The target was the bacterial protein Bacteriocin-protection, YdeI or OmpD-Associated, or possibly one domain of it.

Target sequence: MNEPGLEQVRAAKADGRWDNANTASELNVPEDFLAALEDNPEAKRFFDTLNKSSRYVIAHELTNAKKTVTRKKRFNKFLNMLLRGAKP

Starting nanobody, numbered sequentially: EVQLQASGGGLVQAGGSLRLSCAASGRTFGIYSMAWFRQAPGKEREFVTAISRSGRILSYTDSVKGRFTISRDNAKNTVYLEMNSLKPEDTAVYYCATTELVLVYGVDEESEYQYWGQGTQVTVSS

Folding the sequences together gives this model.
Amino acid sequence: MNEPGLEQVRAAKADGRWDNANTASELNVPEDFLAALEDNPEAKRFFDTLNKSSRYVIAHELTNAKKTVTRKKRFNKFLNMLLRGAKP
Amino acid sequence: EVQLQASGGGLVQAGGSLRLSCAASGRTFGIYSMAWFRQAPGKEREFVTAISRSGRILSYTDSVKGRFTISRDNAKNTVYLEMNSLKPEDTAVYYCATTELVLVYGVDEESEYQYWGQGTQVTVSS
């Protein structure tokens, strides 16, 4: 009997894709924030210059916001900081 | 700062069309999100639609979907609202608004917008 999902995970780990996907900064950044960066090139360019710990701050604060209102405020705040070249 | 001037309103029969313009002047390099709101007599001002600086349509309120189109011309610092298939319930003063912030969430919240035009009257007769 074959378990294709397990084979796919093992193959990703073997070729290094698991390690790349498992970096703290890239694994934790929410998809809606990444999409917003693609719509705002100046913010995207600055985001790409950030080190892993700075990206982790963004990911952590968005992931751990307990209220929707808080998450929305942090989201807009971080996006506009990046637009202006300010580190989180 | 930023000054907004809305124009293009008027009296039109139901089923007709109008095109509103909102020209921004002053410190326009910092303008990112632009929106239209409207206020009918005796009602609270309500969100209509918004557009990003890149021209991506952010949202429409449900009652105008398929009938209204927002667009912008950044070379002229102007946003437009093309209104088709107008109904008497579209009668309102239409306000344009903008902010120096990019808004992804809260696009429909008046409190997110820093600068407001004086509005232009749209009247749709039966």
């Amino acid at each position: 009997m074959n378990e294709p999902g397990l084979e796919q995970v093992r193959a990703a780990k073997a070729d290094g894709r698991w390690d790349n996907a498992n970096t703290a900064s890239e694994l934790n950044v929410p998809e809606d924030f990444l999409a917003a960066l693609e719509d705002n090139p100046e913010a995207k360019r600055f985001f790409d210059t950030l080190n892993k710990s700075s990206r982790y701050v963004i990911a952590h604060e968005l992931t751990n916001a307990k209220k929707t209102v808080t998450r929305k405020k942090r989201f807009n705040k971080f996006l506009n900081m990046l637009l202006r070249g300010a580190k989180p | 700062e930023v000054q907004l001037q809305a124009s293009g309103g008027g009296l039109v029969q139901a089923g007709g069309s109008l095109r509103l313009s909102c020209a921004a002047s002053g410190r326009t390099f910092g303008i990112y999100s632009m929106a239209w709101f409207r206020q009918a007599p005796g009602k609270e001002r309500e969100f209509v639609t918004a557009i990003s600086r890149s021209g991506r349509i952010l949202s429409y309120t449900d009652s105008v979907k398929g009938r209204f189109t927002i667009s912008r011309d950044n070379a002229k610092n102007t946003v437009y609202l093309e209104m088709n298939s107008l109904k008497p319930e579209d009668t309102a003063v239409y306000y344009c608004a903008t902010t120096e912030l990019v808004l992804v969430y809260g696009v429909d919240e008046e409190s997110e917008y820093q600068y407001w035009g004086q509005g232009t009257q749209v009247t749709v007769s039966s």

All structures and binding effects were computed rather than measured, and may be mistaken.

In the first trial, the model indicated that Glu100Phe/Leu101Pro/Val102Phe likely diminished binding greatly. In the binder's CDR3 loop, Leu101 had rested against target Asn80, while Val102 met target Asn40 and Leu79 and formed a backbone hydrogen bond to Asn80. The variant could not be placed reliably. Proline may have distorted this backbone, or phenylalanine crowded the valine's site.

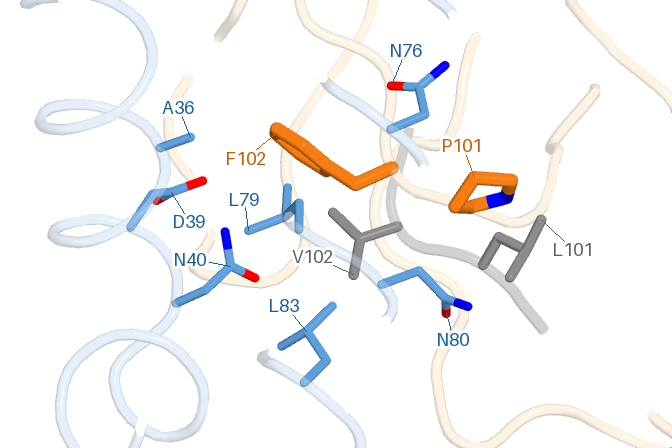
Val102Phe and Leu101Pro near target Asn40, Leu79 and Asn80, with old side chains gray, new ones orange and target residues blue. Throughout, dashed lines are the polar contacts of just the one model drawn; the text counts only contacts that most of the models share.

With the incumbent, still the starting design, as the baseline, Leu101Thr/Val104Thr/Tyr105Trp sharply lowered predicted affinity. Val104 and Tyr105 had both lain against target Phe75 and made backbone hydrogen bonds to target Asn76. No dependable pose emerged, perhaps because threonine made the packing surface more polar or tryptophan was too bulky.

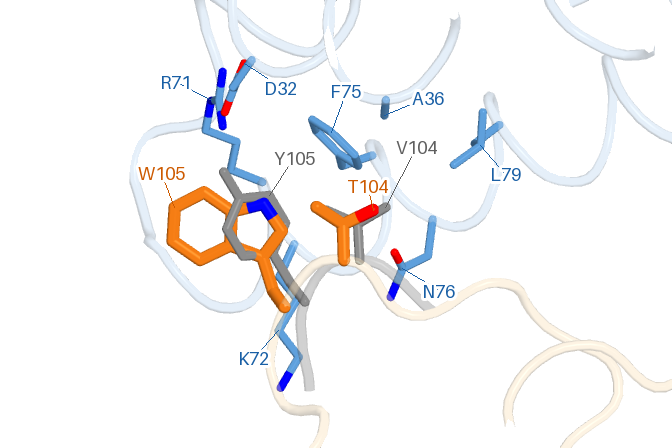
Tyr105Trp and Val104Thr near target Lys72, Phe75 and Asn76.

For Ser52Gly/Val102Ser/Tyr105Arg, the model expected binding to fall steeply. Ser52 in CDR2 had only grazed target Asp39, whereas the other two residues were central contacts. The new pose was uncertain, but serine would offer target Leu79 less nonpolar surface, and arginine would bring positive charge near target Lys72.

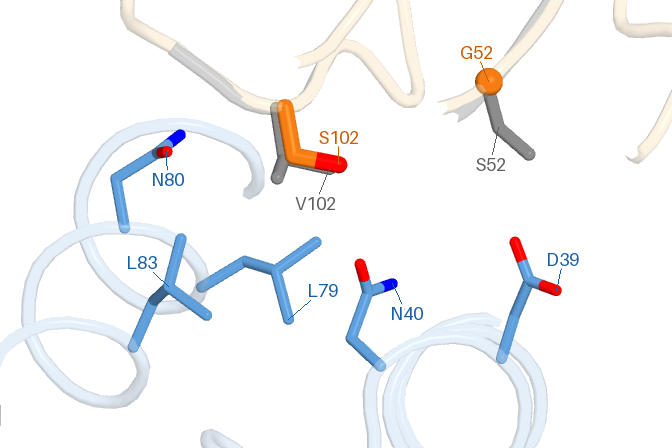
Val102Ser and Ser52Gly, overlaid on the earlier pose, near target Asp39, Asn40 and Leu79.

The prediction for Ser33Thr/Tyr105Met/Glu112Gln was that binding went up, and this variant became the incumbent. Met105 gave up tyrosine's hydrogen bond to target Asp32 but kept the packing against target Lys72 and Phe75 and the backbone bond to Asn76. Flexible, nonpolar methionine may have suited that surface better. Thr33 made no steady contact, and Gln112 brushed target Asn76. Binder Glu109 gained a salt bridge to target Lys72, while binder Arg53 lost one to target Glu42. No single mutation could be credited.

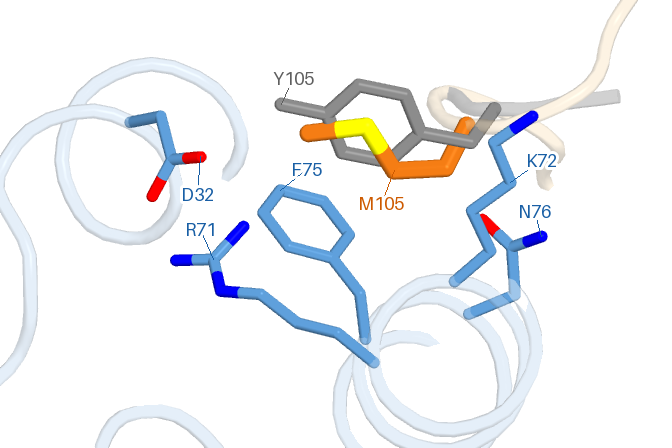
Tyr105Met near target Asp32, Lys72 and Phe75.

The Leu101Val/Leu103Glu/Val104Ile variant was predicted to bind far less tightly than the incumbent. Val104 had nestled among target Ala36, Phe75 and Leu79, with Leu103 just reaching target Asn76. The model found no reliable arrangement. Isoleucine may have overfilled the valine's site, or glutamate's charge may have disturbed this nonpolar stretch.

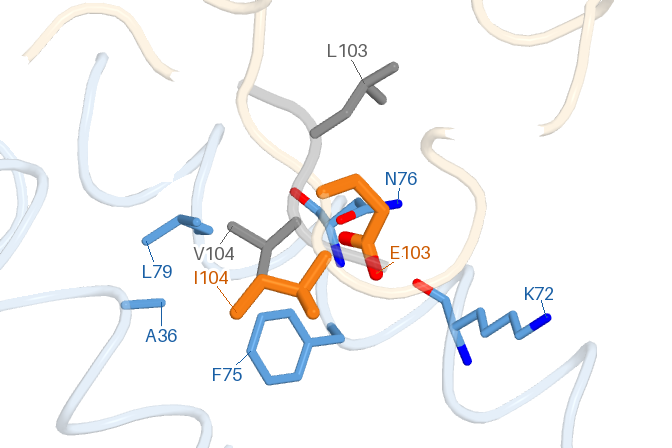
Val104Ile and Leu103Glu, overlaid on the earlier pose, near target Ala36, Phe75 and Leu79.

According to the model, Ser52Thr/Met105Tyr/Gln112Glu likely diminished binding. Tyr105 regained its bond to target Asp32, and residue 112 remained peripheral. However, target Asp39 lost its hydrogen bonds from binder residues 52 and 54 and its packing with binder Arg56. Binder Val102 also replaced Tyr32 against target Leu83. Threonine's extra methyl group may have unsettled CDR2.

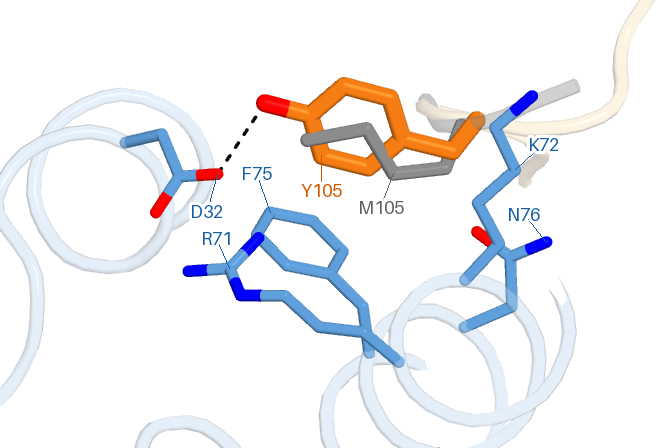
Met105Tyr near target Asp32, Lys72 and Phe75.

Relative to the incumbent, Arg56Lys/Met105Tyr lowered computed affinity. Lys56 kept arginine's positive charge and its packing against target Asp39, while Tyr105 kept methionine's contacts and added the bond to target Asp32. The contacts did not explain the decline.

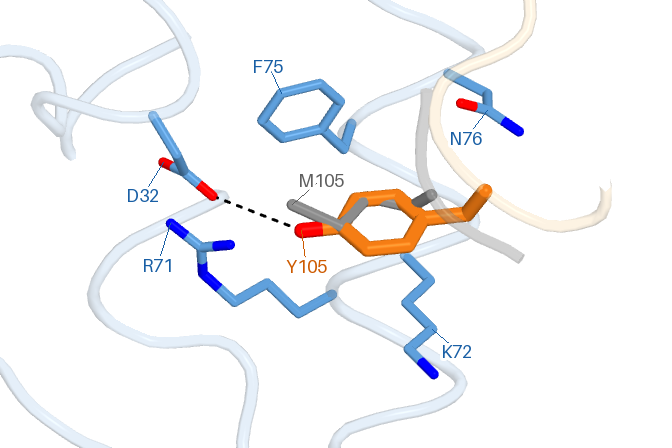
Met105Tyr beside target Asp32, Phe75 and Asn76.

For Val102Ala/Gly106Asp, binding was expected to drop substantially. Val102 had leaned on target Asn40 and Leu79, and Gly106 had skimmed target Lys72. No trustworthy complex resulted. Alanine may have been too small to fill the site, or the loop may have needed glycine's backbone freedom.

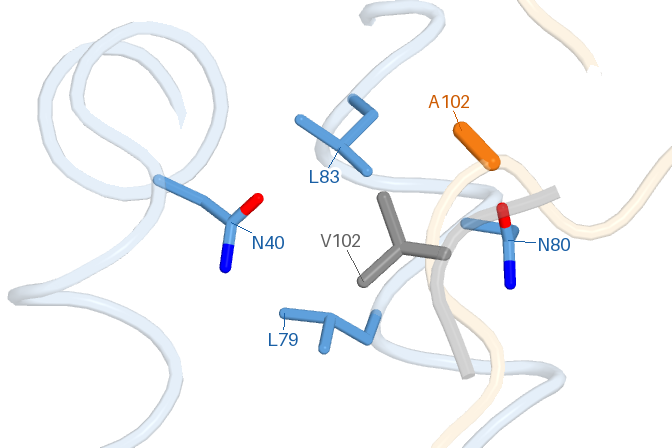
Val102Ala near target Asn40, Leu79 and Asn80.

The model's call for Phe29Ser/Glu100Gly/Gln114Asp was that binding rose, and all three mutations were carried forward. None of these positions steadily contacted the target before or after, so the interface offered no explanation. An indirect effect on loop shape was possible.

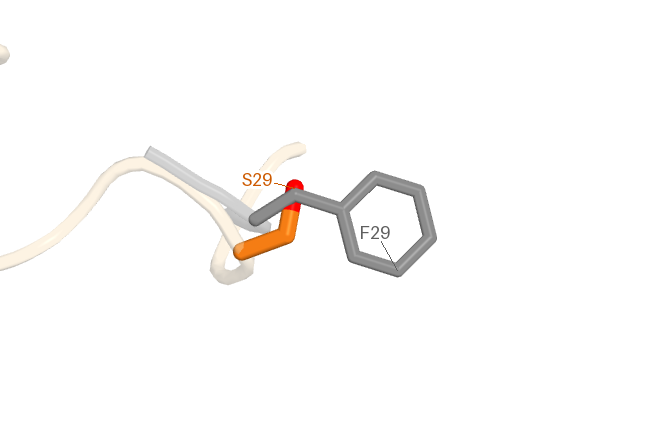
Phe29Ser, with no target residue close enough to be drawn.

The modelled complex with the Met105Tyr/Asp108Pro variant was much weaker than that with the new incumbent. Met105 had covered target Lys72 and Phe75, whereas Asp108 had no lasting contact. The variant's placement was uncertain, possibly because proline restricted CDR3 next to the salt-bridging Glu109, although tyrosine could also have contributed.

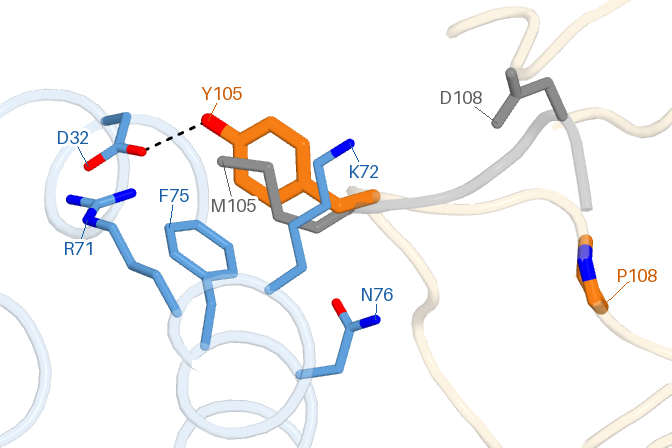
Met105Tyr and Asp108Pro with target Asp32, Lys72 and Phe75.

By the model's account, Gly30Ser/Ile31Val/Met105Tyr likely weakened binding markedly. Residues 30 and 31 in CDR1 made no steady contact in either form. Tyr105 again bonded to target Asp32, but binder Val104 lost its packing against target Leu79, suggesting that the larger ring might have shifted its neighbor.

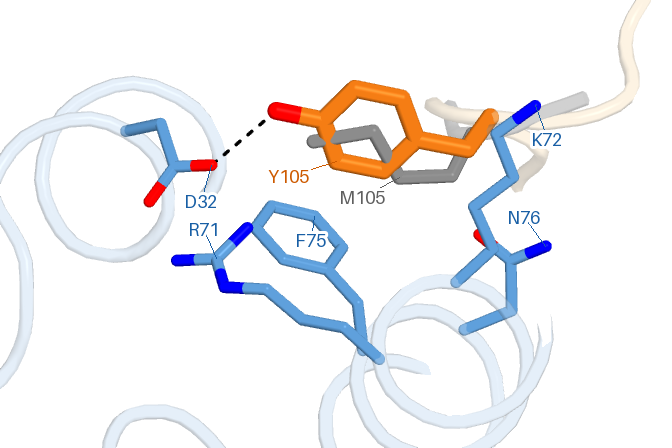
Met105Tyr among target Asp32, Lys72 and Phe75.

Against the incumbent, Ser52Asn/Arg56Trp/Leu103Gly greatly reduced predicted affinity. Ser52 had hydrogen-bonded to target Asp39, and Arg56 had formed a salt bridge with it. Without a credible pose, the cause remained open: tryptophan removed a complementary charge, asparagine altered the hydrogen-bonding reach, and glycine may have loosened CDR3.

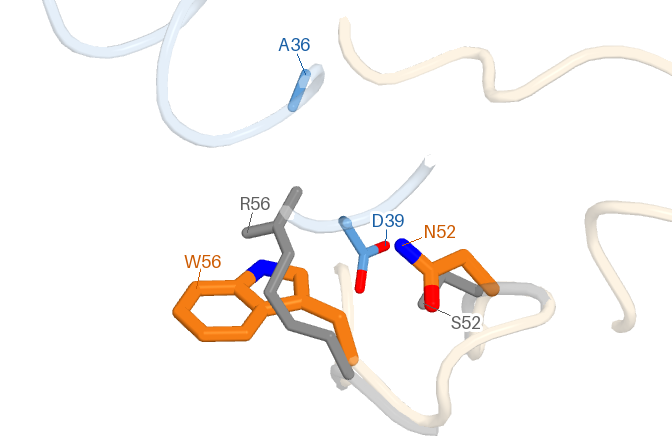
Arg56Trp and Ser52Asn, overlaid on the earlier pose, near target Ala36 and Asp39.

For Ile57Thr/Met105Tyr/Gln112Phe, the model expected binding to fall. Residue 57 stayed off the interface, Tyr105 engaged target Asp32, and Phe112 newly packed against target Lys72 and Lys73. These and other gains apparently failed to offset lost packing between binder Arg56 and target Asp39, and between binder Val104 and target Leu79.

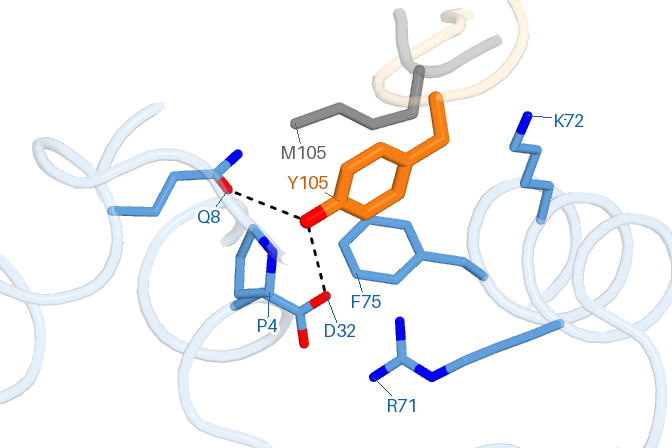
Met105Tyr near target Asp32, Lys72 and Phe75, with the old binder overlaid on the new pose.

The computed verdict on Ile31Val/Leu101Ile was that binding increased, making this variant the incumbent. Residue 31 still had no steady contact, and Ile101 lay against target Asn80 as leucine had. Isoleucine branches nearer the backbone and might have steadied the loop, but the unchanged contacts did not reveal which mutation helped.

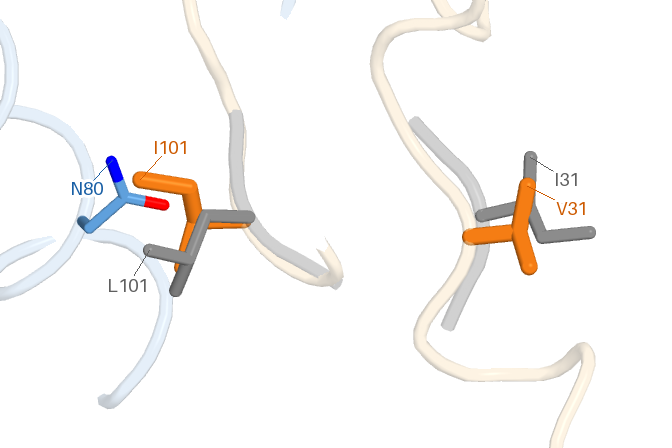
Leu101Ile and Ile31Val with target Asn80.

The Ile57Thr/Ile101Leu/Met105Tyr variant was modelled as binding far less tightly than this incumbent. Thr57 made no steady contact, Leu101 still met target Asn80, and Tyr105 bonded to target Asp32. Binder Arg56 lost its packing against target Asp39, as in the previous trial combining Thr57 and Tyr105, which may have contributed.

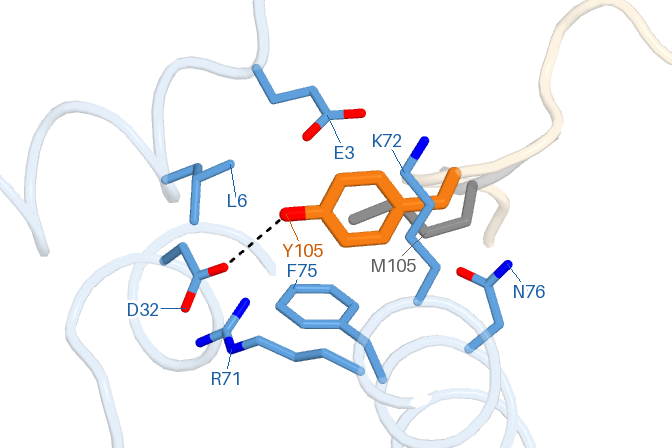
Met105Tyr near target Asp32, Phe75 and Asn76, with the old binder overlaid on the new pose.

The model suggested that Arg56Lys/Ile101Val likely left binding about the same, and the incumbent was retained. Lys56 preserved the contact with target Asp39, and Val101 that with target Asn80. Unless their effects cancelled, both conservative changes were tolerated. This pointed to their accompanying mutations as the likelier causes of earlier losses.

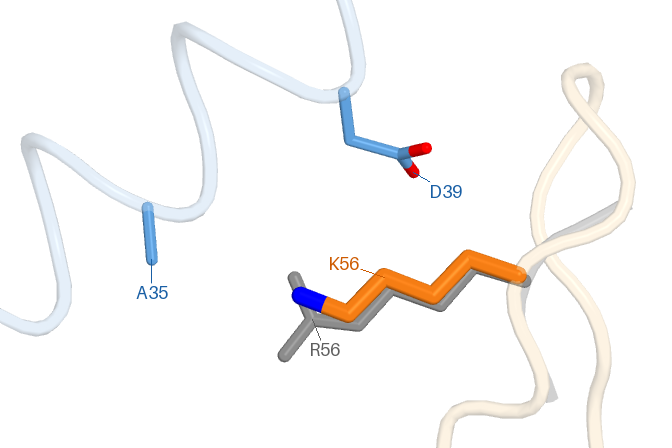
Arg56Lys near target Ala35 and Asp39.

With the incumbent as the baseline, Val31Ile/Ser52Thr/Ile101Glu lowered predicted affinity considerably. Residue 31 remained outside the interface, while threonine at 52 again lacked serine's hydrogen bond to target Asp39. Glu101 still touched target Asn80, but partly burying a charge there may have been costly.

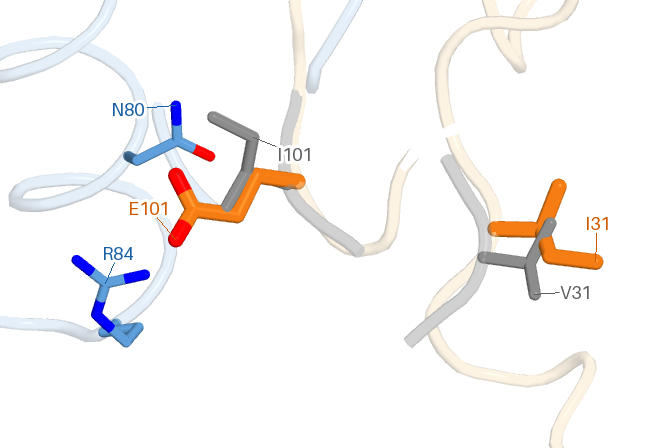
Ile101Glu and Val31Ile with target Asn80 and Arg84.

For Ile101Leu/Met105Tyr/Gln112Lys, the model anticipated a large fall in binding. Leu101 and Tyr105 kept their predecessors' contacts, this time without a bond to target Asp32. Binder Val104 parted from target Leu79, and binder Glu109 lost its salt bridge to target Lys72. Lys112 made no steady target contact but might have competed for Glu109.

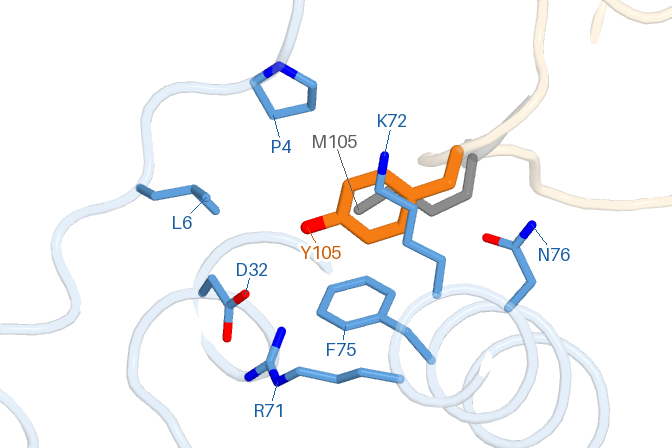
Met105Tyr near target Lys72, Phe75 and Asn76, with the old binder overlaid on the new pose.

The best design overall carried Phe29Ser/Ile31Val/Ser33Thr/Glu100Gly/Leu101Ile/Tyr105Met/Glu112Gln/Gln114Asp. It was predicted to bind far better than the starting nanobody, with moderate confidence in its interface.

Final sequence: EVQLQASGGGLVQAGGSLRLSCAASGRTSGVYTMAWFRQAPGKEREFVTAISRSGRILSYTDSVKGRFTISRDNAKNTVYLEMNSLKPEDTAVYYCATTGIVLVMGVDEESQYDYWGQGTQVTVSS

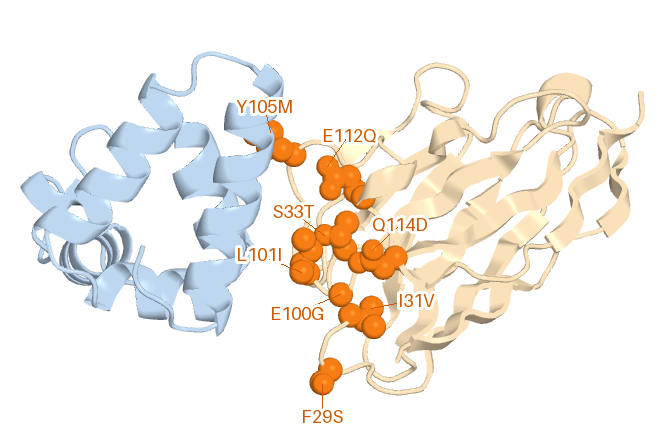
The final complex, with the target pale blue, the binder pale orange and side chains differing from the start as orange spheres.

Overall, the predictions favored a nonpolar CDR3 laid against the target helix spanning Lys72 to Leu83, held by backbone hydrogen bonds to target Asn76 and Asn80. The preferred binder side chains were isoleucine or valine at 101, valine at 102 and 104 around target Leu79, and methionine at 105 against target Lys72 and Phe75. Around this core, they favored keeping binder Glu109 paired with target Lys72 and binder Tyr32 against target Leu83. Target Asp39 was best served by small hydrogen-bond donors, binder Ser52 and Ser54, with arginine or lysine at 56.

The predictions disfavored variants with proline in CDR3, polar or charged replacements in its nonpolar stretch, a resized residue 102, or substitutions of Ser52. Every return to Tyr105 also fared worse, even when it added a hydrogen bond. Because mutations were always tested together, these preferences remained inferences from recurring patterns.